# Sequential variants of a 91-residue minibinder against a zinc-finger-containing protein

The target is a zinc-finger-containing protein from Gammaproteobacteria; the sequence used may be one domain of it.

Target sequence: MNIFCTACQSIIKARLTTGAEVYLHRKDLHNLNFWICNDCKNFVGCHKSGNGKKPLGNIATPKIKKMRQQIHARLDPIWQSGRYKRAEVYKILSNKIGKEYHAALIASEEEAEMVLKYIQELELNHEAKI

Starting binder sequence: QDELEEMVYDFLENLRDKISDSDMPDAGEEDIDEAIEILKELKGKITKKQLLSLLAKVFLGGDASSFKYLMSIMSKSDKKQLNKIVKLLNQ

Structure prediction before any mutation:
């Protein structure tokens, strides 16, 4: 299946595999399907529905996955606190990056670093000190 | 009422985003997608009981491993938000 690989920065022909290959020590996952990039060895899991082979998303590097987690950890409290609406926060980020912001569309470490910088600006504004 | 509906929608959208950041296949994402579509179809007409039912299906409609997975990807802030939503829905 053709899947975007963030390490390769291109659509690649992913190989179907199982948790037995990519999660050797997680026997509970060994019967589940994964799509792997043969070049970088990163992989993505599949939805449970249908035949169990629809990929959850892009093949992301561990670094990008960690940076998405960092982004959520800092961004989510901002709108969950009620200071901003979620739509407002996402609009602010979209304006700063010059395109519609979606965490799932972060395609590089450089893009993720830029988003983190803009989140820090939101956290450090005058309203955040009150 | 409309504020609670938006809170549930935003909570579910955020949870779906976090599933896509995981290596774990399926953690009730199909139920999340269905709940989001119901919220869109019934915008402004959905009751507190229906909102609570959608959340219950996402978290309790699957097996115990699906529930444990969803809890593991949620931050402390997410869990506080869920508790706040459930409390408001039960008022």
């Amino acid at each position: 299946m053709n899947i975007f690989c963030t390490a390769c920065q291109s659509i690649i022909k992913a190989r179907l595999t199982t948790g037995a290959e990519v999660y050797l020590h997680r026997k509970d996952l060994h019967n589940l399907n994964f799509w792997i990039c043969n070049d970088c060895k990163n992989f993505v899991g599949c939805h449970k529905s249908g035949n169990g082979k629809k990929p959850l998303g892009n093949i992301a590097t561990p670094k990008i996955k960690k940076m998405r987690q960092q982004i959520h950890a800092r961004l989510d409290p901002i709108w969950q606190s009620g200071r901003y609406k979620r739509a407002e926060v996402y609009k602010i980020l979209s304006n700063k990056i010059g395109k519609e912001y979606h965490a799932a569309l972060i395609a590089s470490e450089e893009e993720a670093e830029m988003v983190l910088k803009y989140i820090q600006e939101l956290e450090l504004n005058h309203e955040a000190k009150i | 009422q409309d504020e609670l509906e938006e809170m549930v929608y935003d909570f579910l959208e955020n949870l779906r985003d976090k599933i896509s950041d995981s290596d774990m296949p399926d953690a009730g994402e199909e139920d999340i997608d269905e709940a989001i579509e119901i919220l869109k179809e019934l915008k402004g007409k959905i009751t507190k009981k229906q909102l609570l039912s959608l959340l219950a299906k996402v978290f309790l409609g699957g097996d115990a491993s699906s529930f444990k997975y969803l809890m593991s990807i949620m931050s402390k802030s997410d869990k506080k938000q869920l508790n706040k939503i459930v409390k408001l829905l039960n008022q």

Every structure and every outcome described here was computed, and no laboratory measurement shows whether any of these designs binds.

## S77->Y

The variant with S77->Y, on helix 5 of the binder, ranked worse than the starting design, which remained the current lead. S77 had formed a hydrogen bond with Q80 of the target. Y77 made only marginal contact with Q80, and the neighboring binder residue Q81 lost its packing against the same target residue. A plausible reason is size: the small hydroxyl side chain suited this spot, whereas the bulky ring gained nothing to repay the lost contacts.

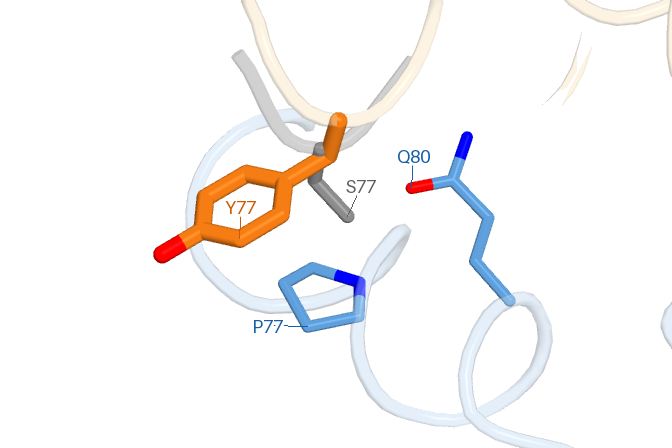
Close-up of S77->Y, with the old side chain in gray, the new one in orange, and target residues P77 and Q80 in blue. In every panel, a dashed line is a polar contact in that particular model; the description keeps to bonds found in a majority of the models.

## E13->L

For E13->L, on helix 1, the predicted effect was neutral, and the starting design stayed in the lead. E13 had made only slight contact with R86 of the target, without a salt bridge. L13 packed against R86 instead, while D26, in a binder loop, lost its packing on target H47. Leucine can rest against the aliphatic part of an arginine, but this probably added little at a position that had contributed little before.

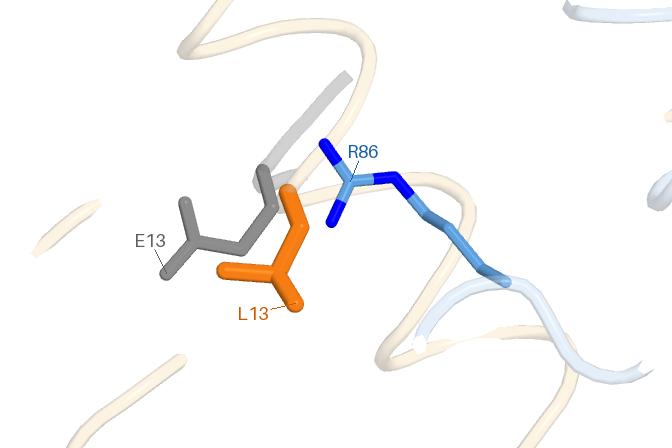
Close-up of E13->L beside target residue R86.

## D78->Y

The mutation D78->Y, on helix 5, is expected to hurt badly: the variant ranked far worse, and the current lead was kept. D78 had hydrogen-bonded to Q80 of the target, although it also sat near D76, a target residue of like charge. With Y78 the model gave no reliable placement of the binder, so there are no new contacts to compare. Tyrosine is much larger than aspartate and lacks its charge, and either difference could have mattered.

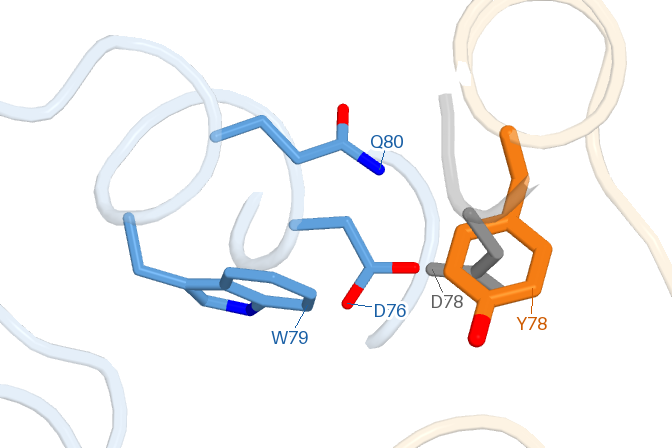
Close-up of D78->Y, with target residues D76, W79 and Q80.

## D23->I

Replacing a loop residue, D23->I, gave a variant that ranked worse, so the lead did not change. D23 had formed a salt bridge with K65 of the target, packed against it, and hydrogen-bonded to Y23 of the target. I23 kept only packing on Y23. Elsewhere, E13 packed on R86, D26 packed on L56, and the backbone of V58 hydrogen-bonded to K48, but P25 lost its packing on F34 and E29 its hydrogen bond to H47. The likely reason is that isoleucine, being nonpolar, could not replace the polar contacts of aspartate.

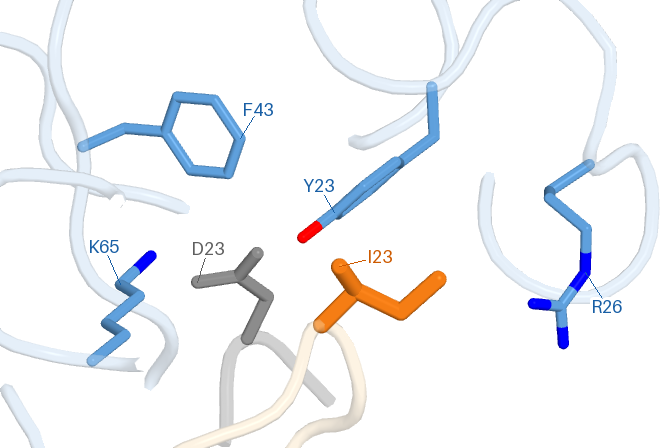
Close-up of D23->I, with target residues Y23, R26, F43 and K65.

## M24->Y

The predicted effect of M24->Y, in the same binder loop, was close to nil, and the lead was unchanged. M24 had packed on L29 of the target. Y24 reached further, packing on Y23, L29 and F34, and E29 gained a hydrogen bond to the backbone of K48. Against this, P25 exchanged its packing on L32 and F34 for packing on L56, and D26 lost H47. The wider aromatic contact may simply have been offset by what its neighbors gave up.

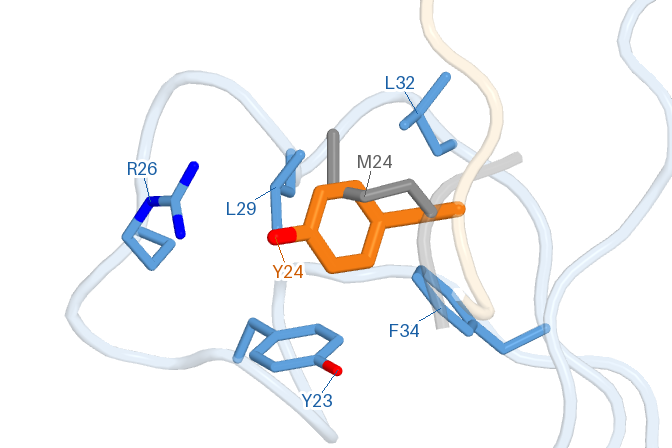
Close-up of M24->Y, with target residues Y23, R26, L29, L32 and F34.

## D23->N and D78->E

This variant carried two mutations, D23->N in the loop and D78->E on helix 5. It ranked far worse, and the starting design was retained. D23 had held K65 and Y23 of the target, while D78 had hydrogen-bonded to Q80. Neither replacement can be assigned contacts, because the model no longer placed the binder with any confidence. Asparagine removes the charge that paired with K65, and glutamate keeps its charge but is longer than aspartate. Since the two were changed together, the loss cannot be assigned to either one.

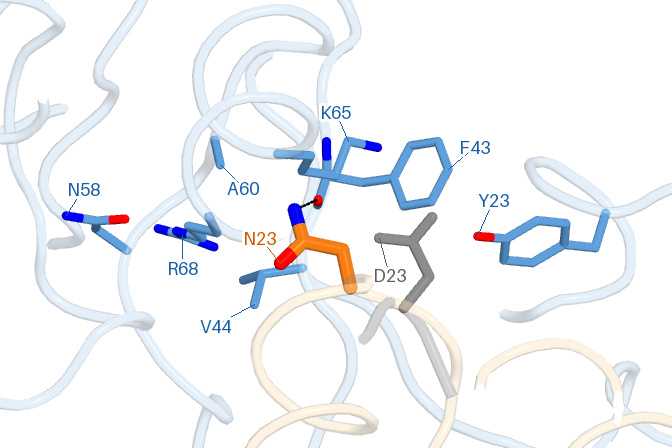
Close-up of D23->N, with target residues Y23, F43, V44, N58, A60, K65 and R68.

## E6->F

With E6->F, near the start of helix 1, the variant ranked level with the current lead and did not replace it. E6 had formed a salt bridge with K85 of the target and packed against it; F6 hardly met K85 at all. Some contacts shifted elsewhere: S20 packed on L56, D23 hydrogen-bonded to the backbone of G45, and P25 packed on K48, while P25 lost F34 and E29 lost its hydrogen bond to H47. The unchanged rank suggests that the E6 salt bridge was worth little in the prediction.

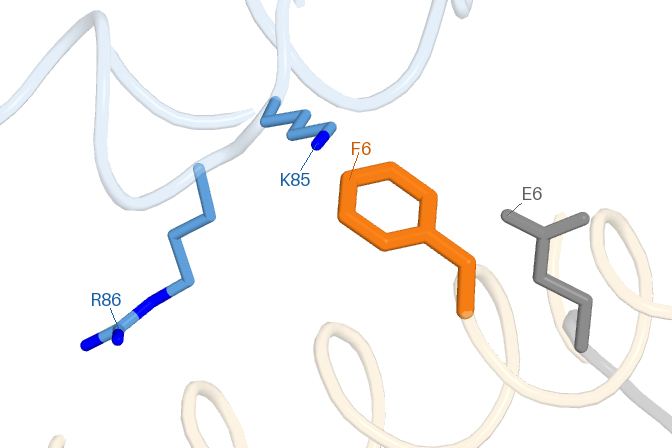
Close-up of E6->F near target residues K85 and R86, with the old binder laid onto the new pose.

## E30->K

The charge reversal E30->K, on helix 2, made no appreciable difference to the ranking, and the lead stood. E30 had only grazed S49 of the target, and K30 had no lasting contact with the target. The one other change was the loss of D26 packing on H47. A position that touches so little can probably accept even a reversed charge without much predicted effect.

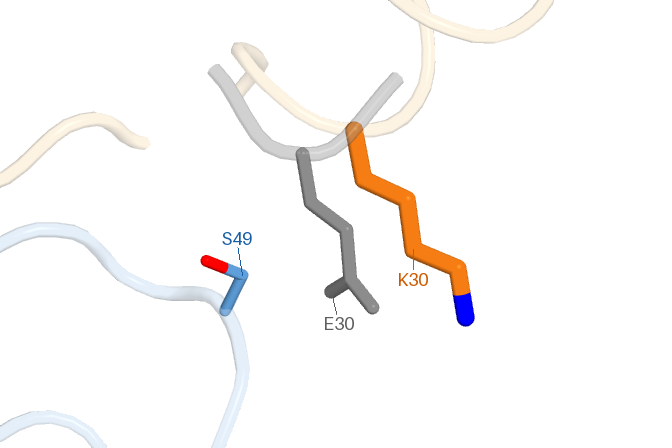
Close-up of E30->K near target residue S49.

## S20->Q

The mutation S20->Q, on helix 1, is expected neither to help nor to hurt, so the current lead was carried on. S20 had touched L56 and A104 of the target only lightly. The longer Q20 packed on H47 and L56. In the same model, D23 lost its hydrogen bond to Y23, P25 its packing on L32, and D26 its packing on H47. Glutamine's extra length plausibly bought new contact, but the losses in the nearby loop may have canceled it.

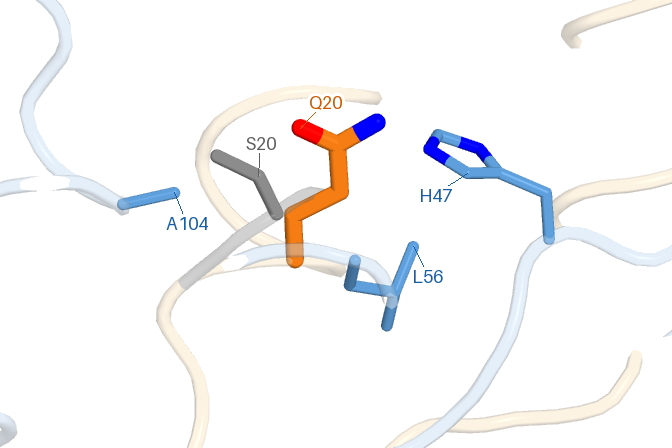
Close-up of S20->Q, with target residues H47, L56 and A104.

## D21->W

For D21->W, at the end of helix 1, the predicted effect was negative, and the lead was not replaced. D21 had made slight contact with R68 and H72 of the target. W21 came without a dependable pose, so nothing certain can be said about what it touched. Tryptophan is far larger than aspartate, and a poor fit in this spot is the simplest inference.

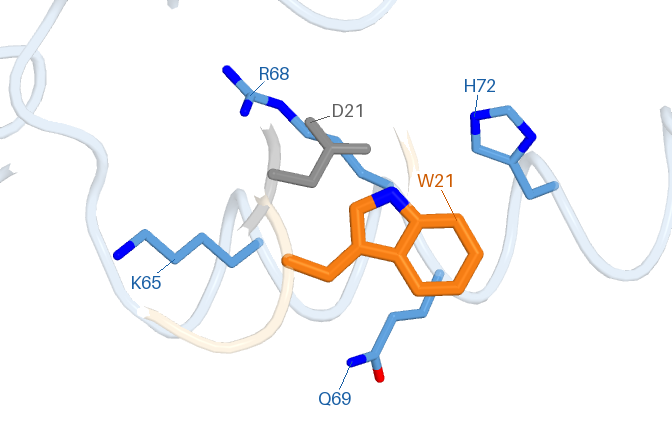
Close-up of D21->W, with target residues K65, R68, Q69 and H72.

## S22->R

The variant with S22->R, the last residue of helix 1, ranked about even with the lead, which was kept. S22 had been in faint contact with L56 of the target, and R22 made an equally faint contact with Q69. Exchanging one marginal contact for another would be expected to change little, despite the added length and positive charge.

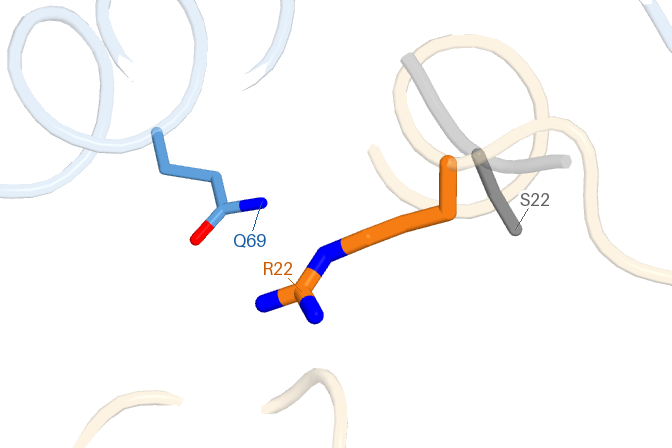
Close-up of S22->R near target residue Q69.

## D78->N

Changing D78->N, on helix 5, gave a variant that ranked far worse, and the starting design remained in the lead. Asparagine is nearly the same size as aspartate but is neutral, so the swap removed the like charge facing D76 of the target. That brought no predicted benefit. The pose became unreliable, and the hydrogen bond from D78 to Q80 could no longer be counted on. Size cannot account for this result; the negative charge itself may matter, though the contacts do not show how.

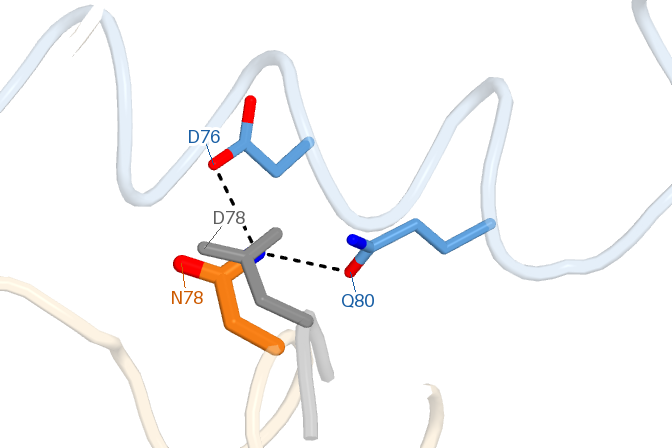
Close-up of D78->N, with target residues D76 and Q80.

## E30->A

Trimming the side chain with E30->A, on helix 2, left the ranking essentially where it was, and the lead did not change. The slight contact between E30 and S49 of the target disappeared, A30 formed no stable contact, and D26 again lost its packing on H47. Like lysine at this position, alanine was tolerated, which fits a side chain that had little to do at the interface.

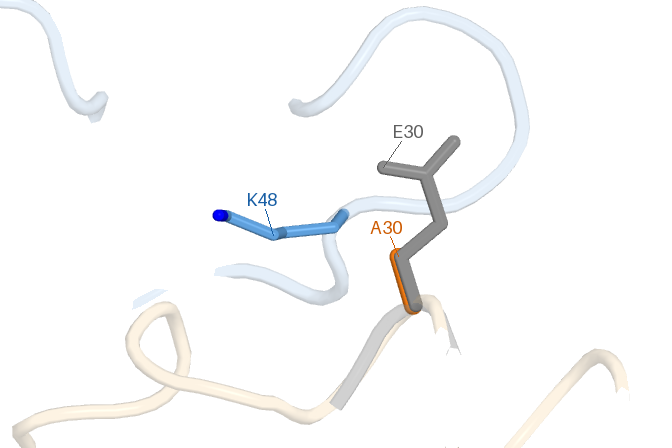
Close-up of E30->A near target residue K48, with the old binder laid onto the new pose.

## D78->Q

The mutation D78->Q, on helix 5, is expected to be strongly harmful; the variant ranked far worse and was not carried forward. Glutamine is longer than aspartate and uncharged. It could in principle hydrogen-bond to Q80 of the target, as D78 did, yet the model gave no trustworthy pose in which to look for that bond. Polarity alone therefore appears insufficient here, as it was for asparagine.

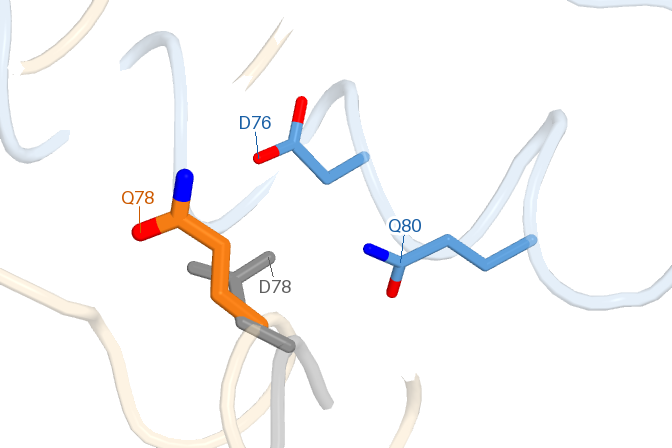
Close-up of D78->Q, with target residues D76 and Q80.

## Q81->F

With Q81->F, on helix 5, the variant ranked better than the starting design and became the current lead. Q81 had packed on Q80 of the target. F81 kept that contact and added packing on W79. E29 also gained a hydrogen bond to the backbone of K48, while D26 lost its packing on H47. The probable reason is that an aromatic, nonpolar side chain is a better partner for the tryptophan than a polar amide.

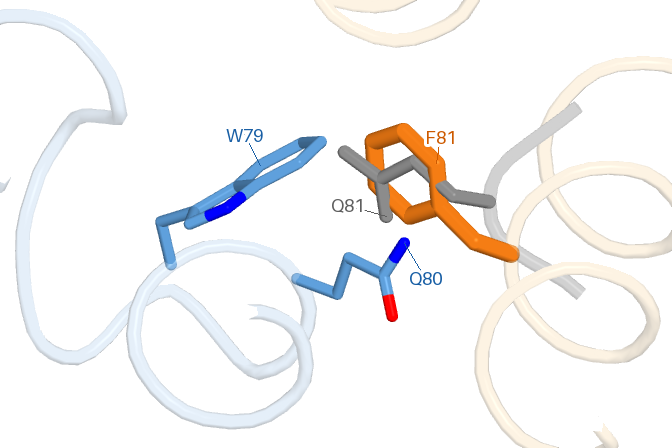
Close-up of Q81->F, with target residues W79 and Q80.

## D23->G

Made on the Q81->F design, D23->G ranked better and was carried forward as the new lead. In that lead, D23 packed on K65 of the target and formed a salt bridge with it. G23 gave up both, but its backbone hydrogen-bonded to the backbone of G45. On helix 1, N14 gained a hydrogen bond to H72, and D21 packed on R68 and hydrogen-bonded to it through its backbone. Glycine's lack of a side chain may have let the loop approach more closely; the new backbone contact appears to outweigh the lost salt bridge.

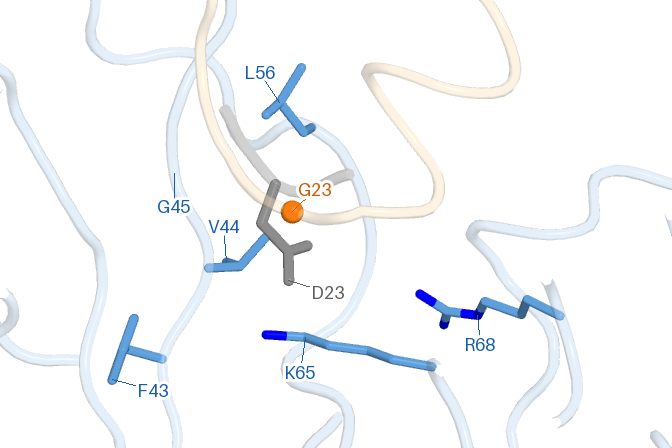
Close-up of D23->G, with target residues F43, V44, G45, L56, K65 and R68.

## N14->S and D21->S

Two helix 1 mutations, N14->S and D21->S, were made together on the lead carrying Q81->F and D23->G. The predicted effect was positive, and the pair was kept. N14 had packed on W79 of the target and hydrogen-bonded to H72 and D76; S14 retained only the packing. S21 preserved most of what D21 did: the backbone hydrogen bond to R68, the hydrogen bond to H72, and packing on R68 and A103. It lost the hydrogen bond to the backbone of A104 but packed on that residue. The listed contacts do not explain the gain, nor can it be divided between the two mutations.

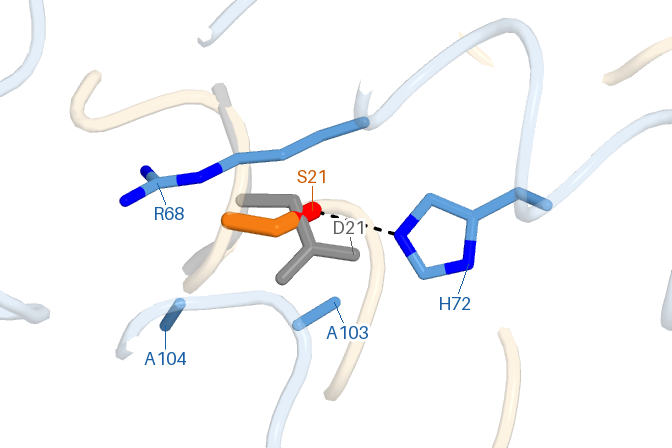
Close-up of D21->S, with target residues R68, H72, A103 and A104.

## S20->E

Tested on the lead with all four changes, S20->E ranked far worse, and that lead was retained. S20 had lightly touched H47, L56 and A104 of the target; E20 packed on L56. Helix 2 lost several contacts: E29 its hydrogen bonds to H47 and to the backbone of K48, and E30 its packing on K48. D63 also came close to D28, a target residue of like charge. Glutamine, similar in size but neutral, had been tolerated here in the starting design, so the added negative charge is the likelier problem.

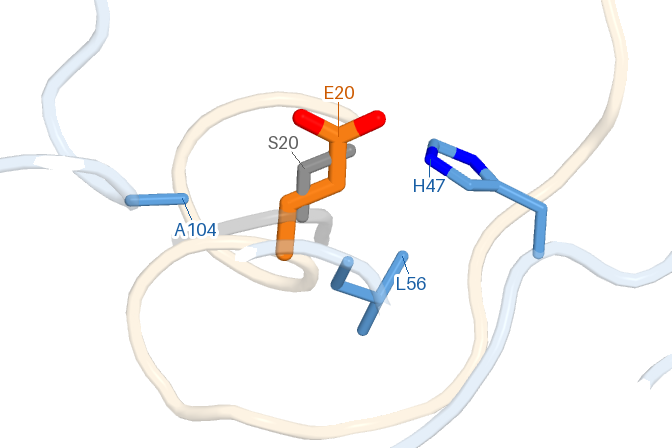
Close-up of S20->E, with target residues H47, L56 and A104.

## E30->L and I46->V

The final variant combined E30->L, on helix 2, with I46->V, in a loop. It ranked about the same as the lead and did not replace it. E30 had packed on K48 of the target, whereas L30 scarcely met it; neither I46 nor V46 had a steady target contact. P25 moved from L32 to L56, the backbone of D26 hydrogen-bonded to K48, and A27 packed on D28, while E29 lost its hydrogen bonds to H47 and the K48 backbone. These gains and losses may roughly balance.

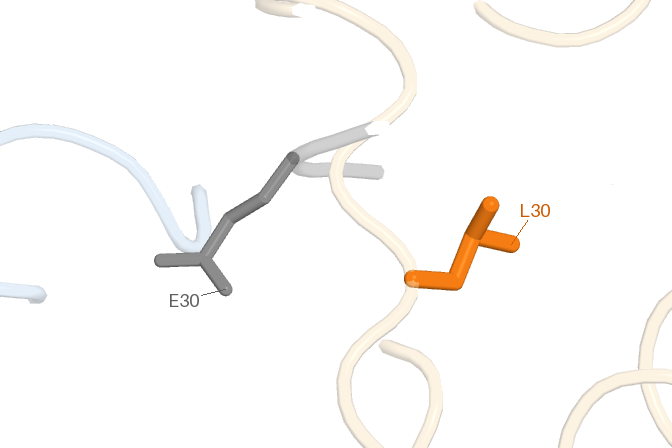
Close-up of E30->L, with the old binder laid onto the new pose and no target residue close enough to be drawn.

## The best-ranked design

The best design overall was the variant that added N14->S and D21->S to Q81->F and D23->G. It ranked far better than the starting design, and its predicted interface is confident.

Final binder sequence: QDELEEMVYDFLESLRDKISSSGMPDAGEEDIDEAIEILKELKGKITKKQLLSLLAKVFLGGDASSFKYLMSIMSKSDKKFLNKIVKLLNQ

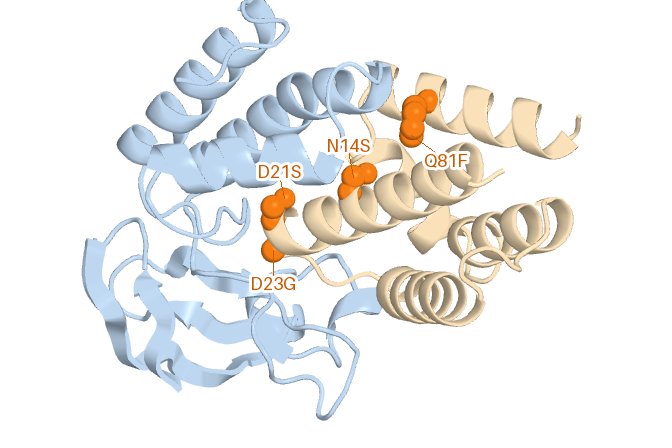
The whole final complex, with the target in pale blue, the binder in pale orange, and the side chains that differ from the start shown as orange spheres.

## What this target wants from a binder

The predictions favor a binder that meets W79 and Q80 of the target with helix 5. Position 81 is best served by an aromatic side chain, which can pack on W79. Position 77 favors a small hydroxyl side chain over tyrosine. Position 78 favors aspartate: tyrosine, asparagine and glutamine each ranked far worse, and glutamate did so alongside D23->N. The contacts do not fully explain this strictness, so it is safest to leave that residue alone.

In the loop after helix 1, position 23 favors glycine, whose backbone meets that of G45. Isoleucine ranked worse there, and asparagine was tried only with D78->E. On helix 1, small polar serines at positions 14 and 21 are favored as a pair, though their separate effects are unknown. Tryptophan at 21 is best avoided, as is a negative charge at 20, where serine and glutamine are acceptable.

Positions 6, 13, 22, 24 and 30 tolerated the changes tried and offer little predicted leverage. The final model also keeps D10 packed on W79 and R86, and salt bridges from D17 to R86 and from K18 to D76. These fit the charges of the target, but they were never varied, so their importance remains an assumption.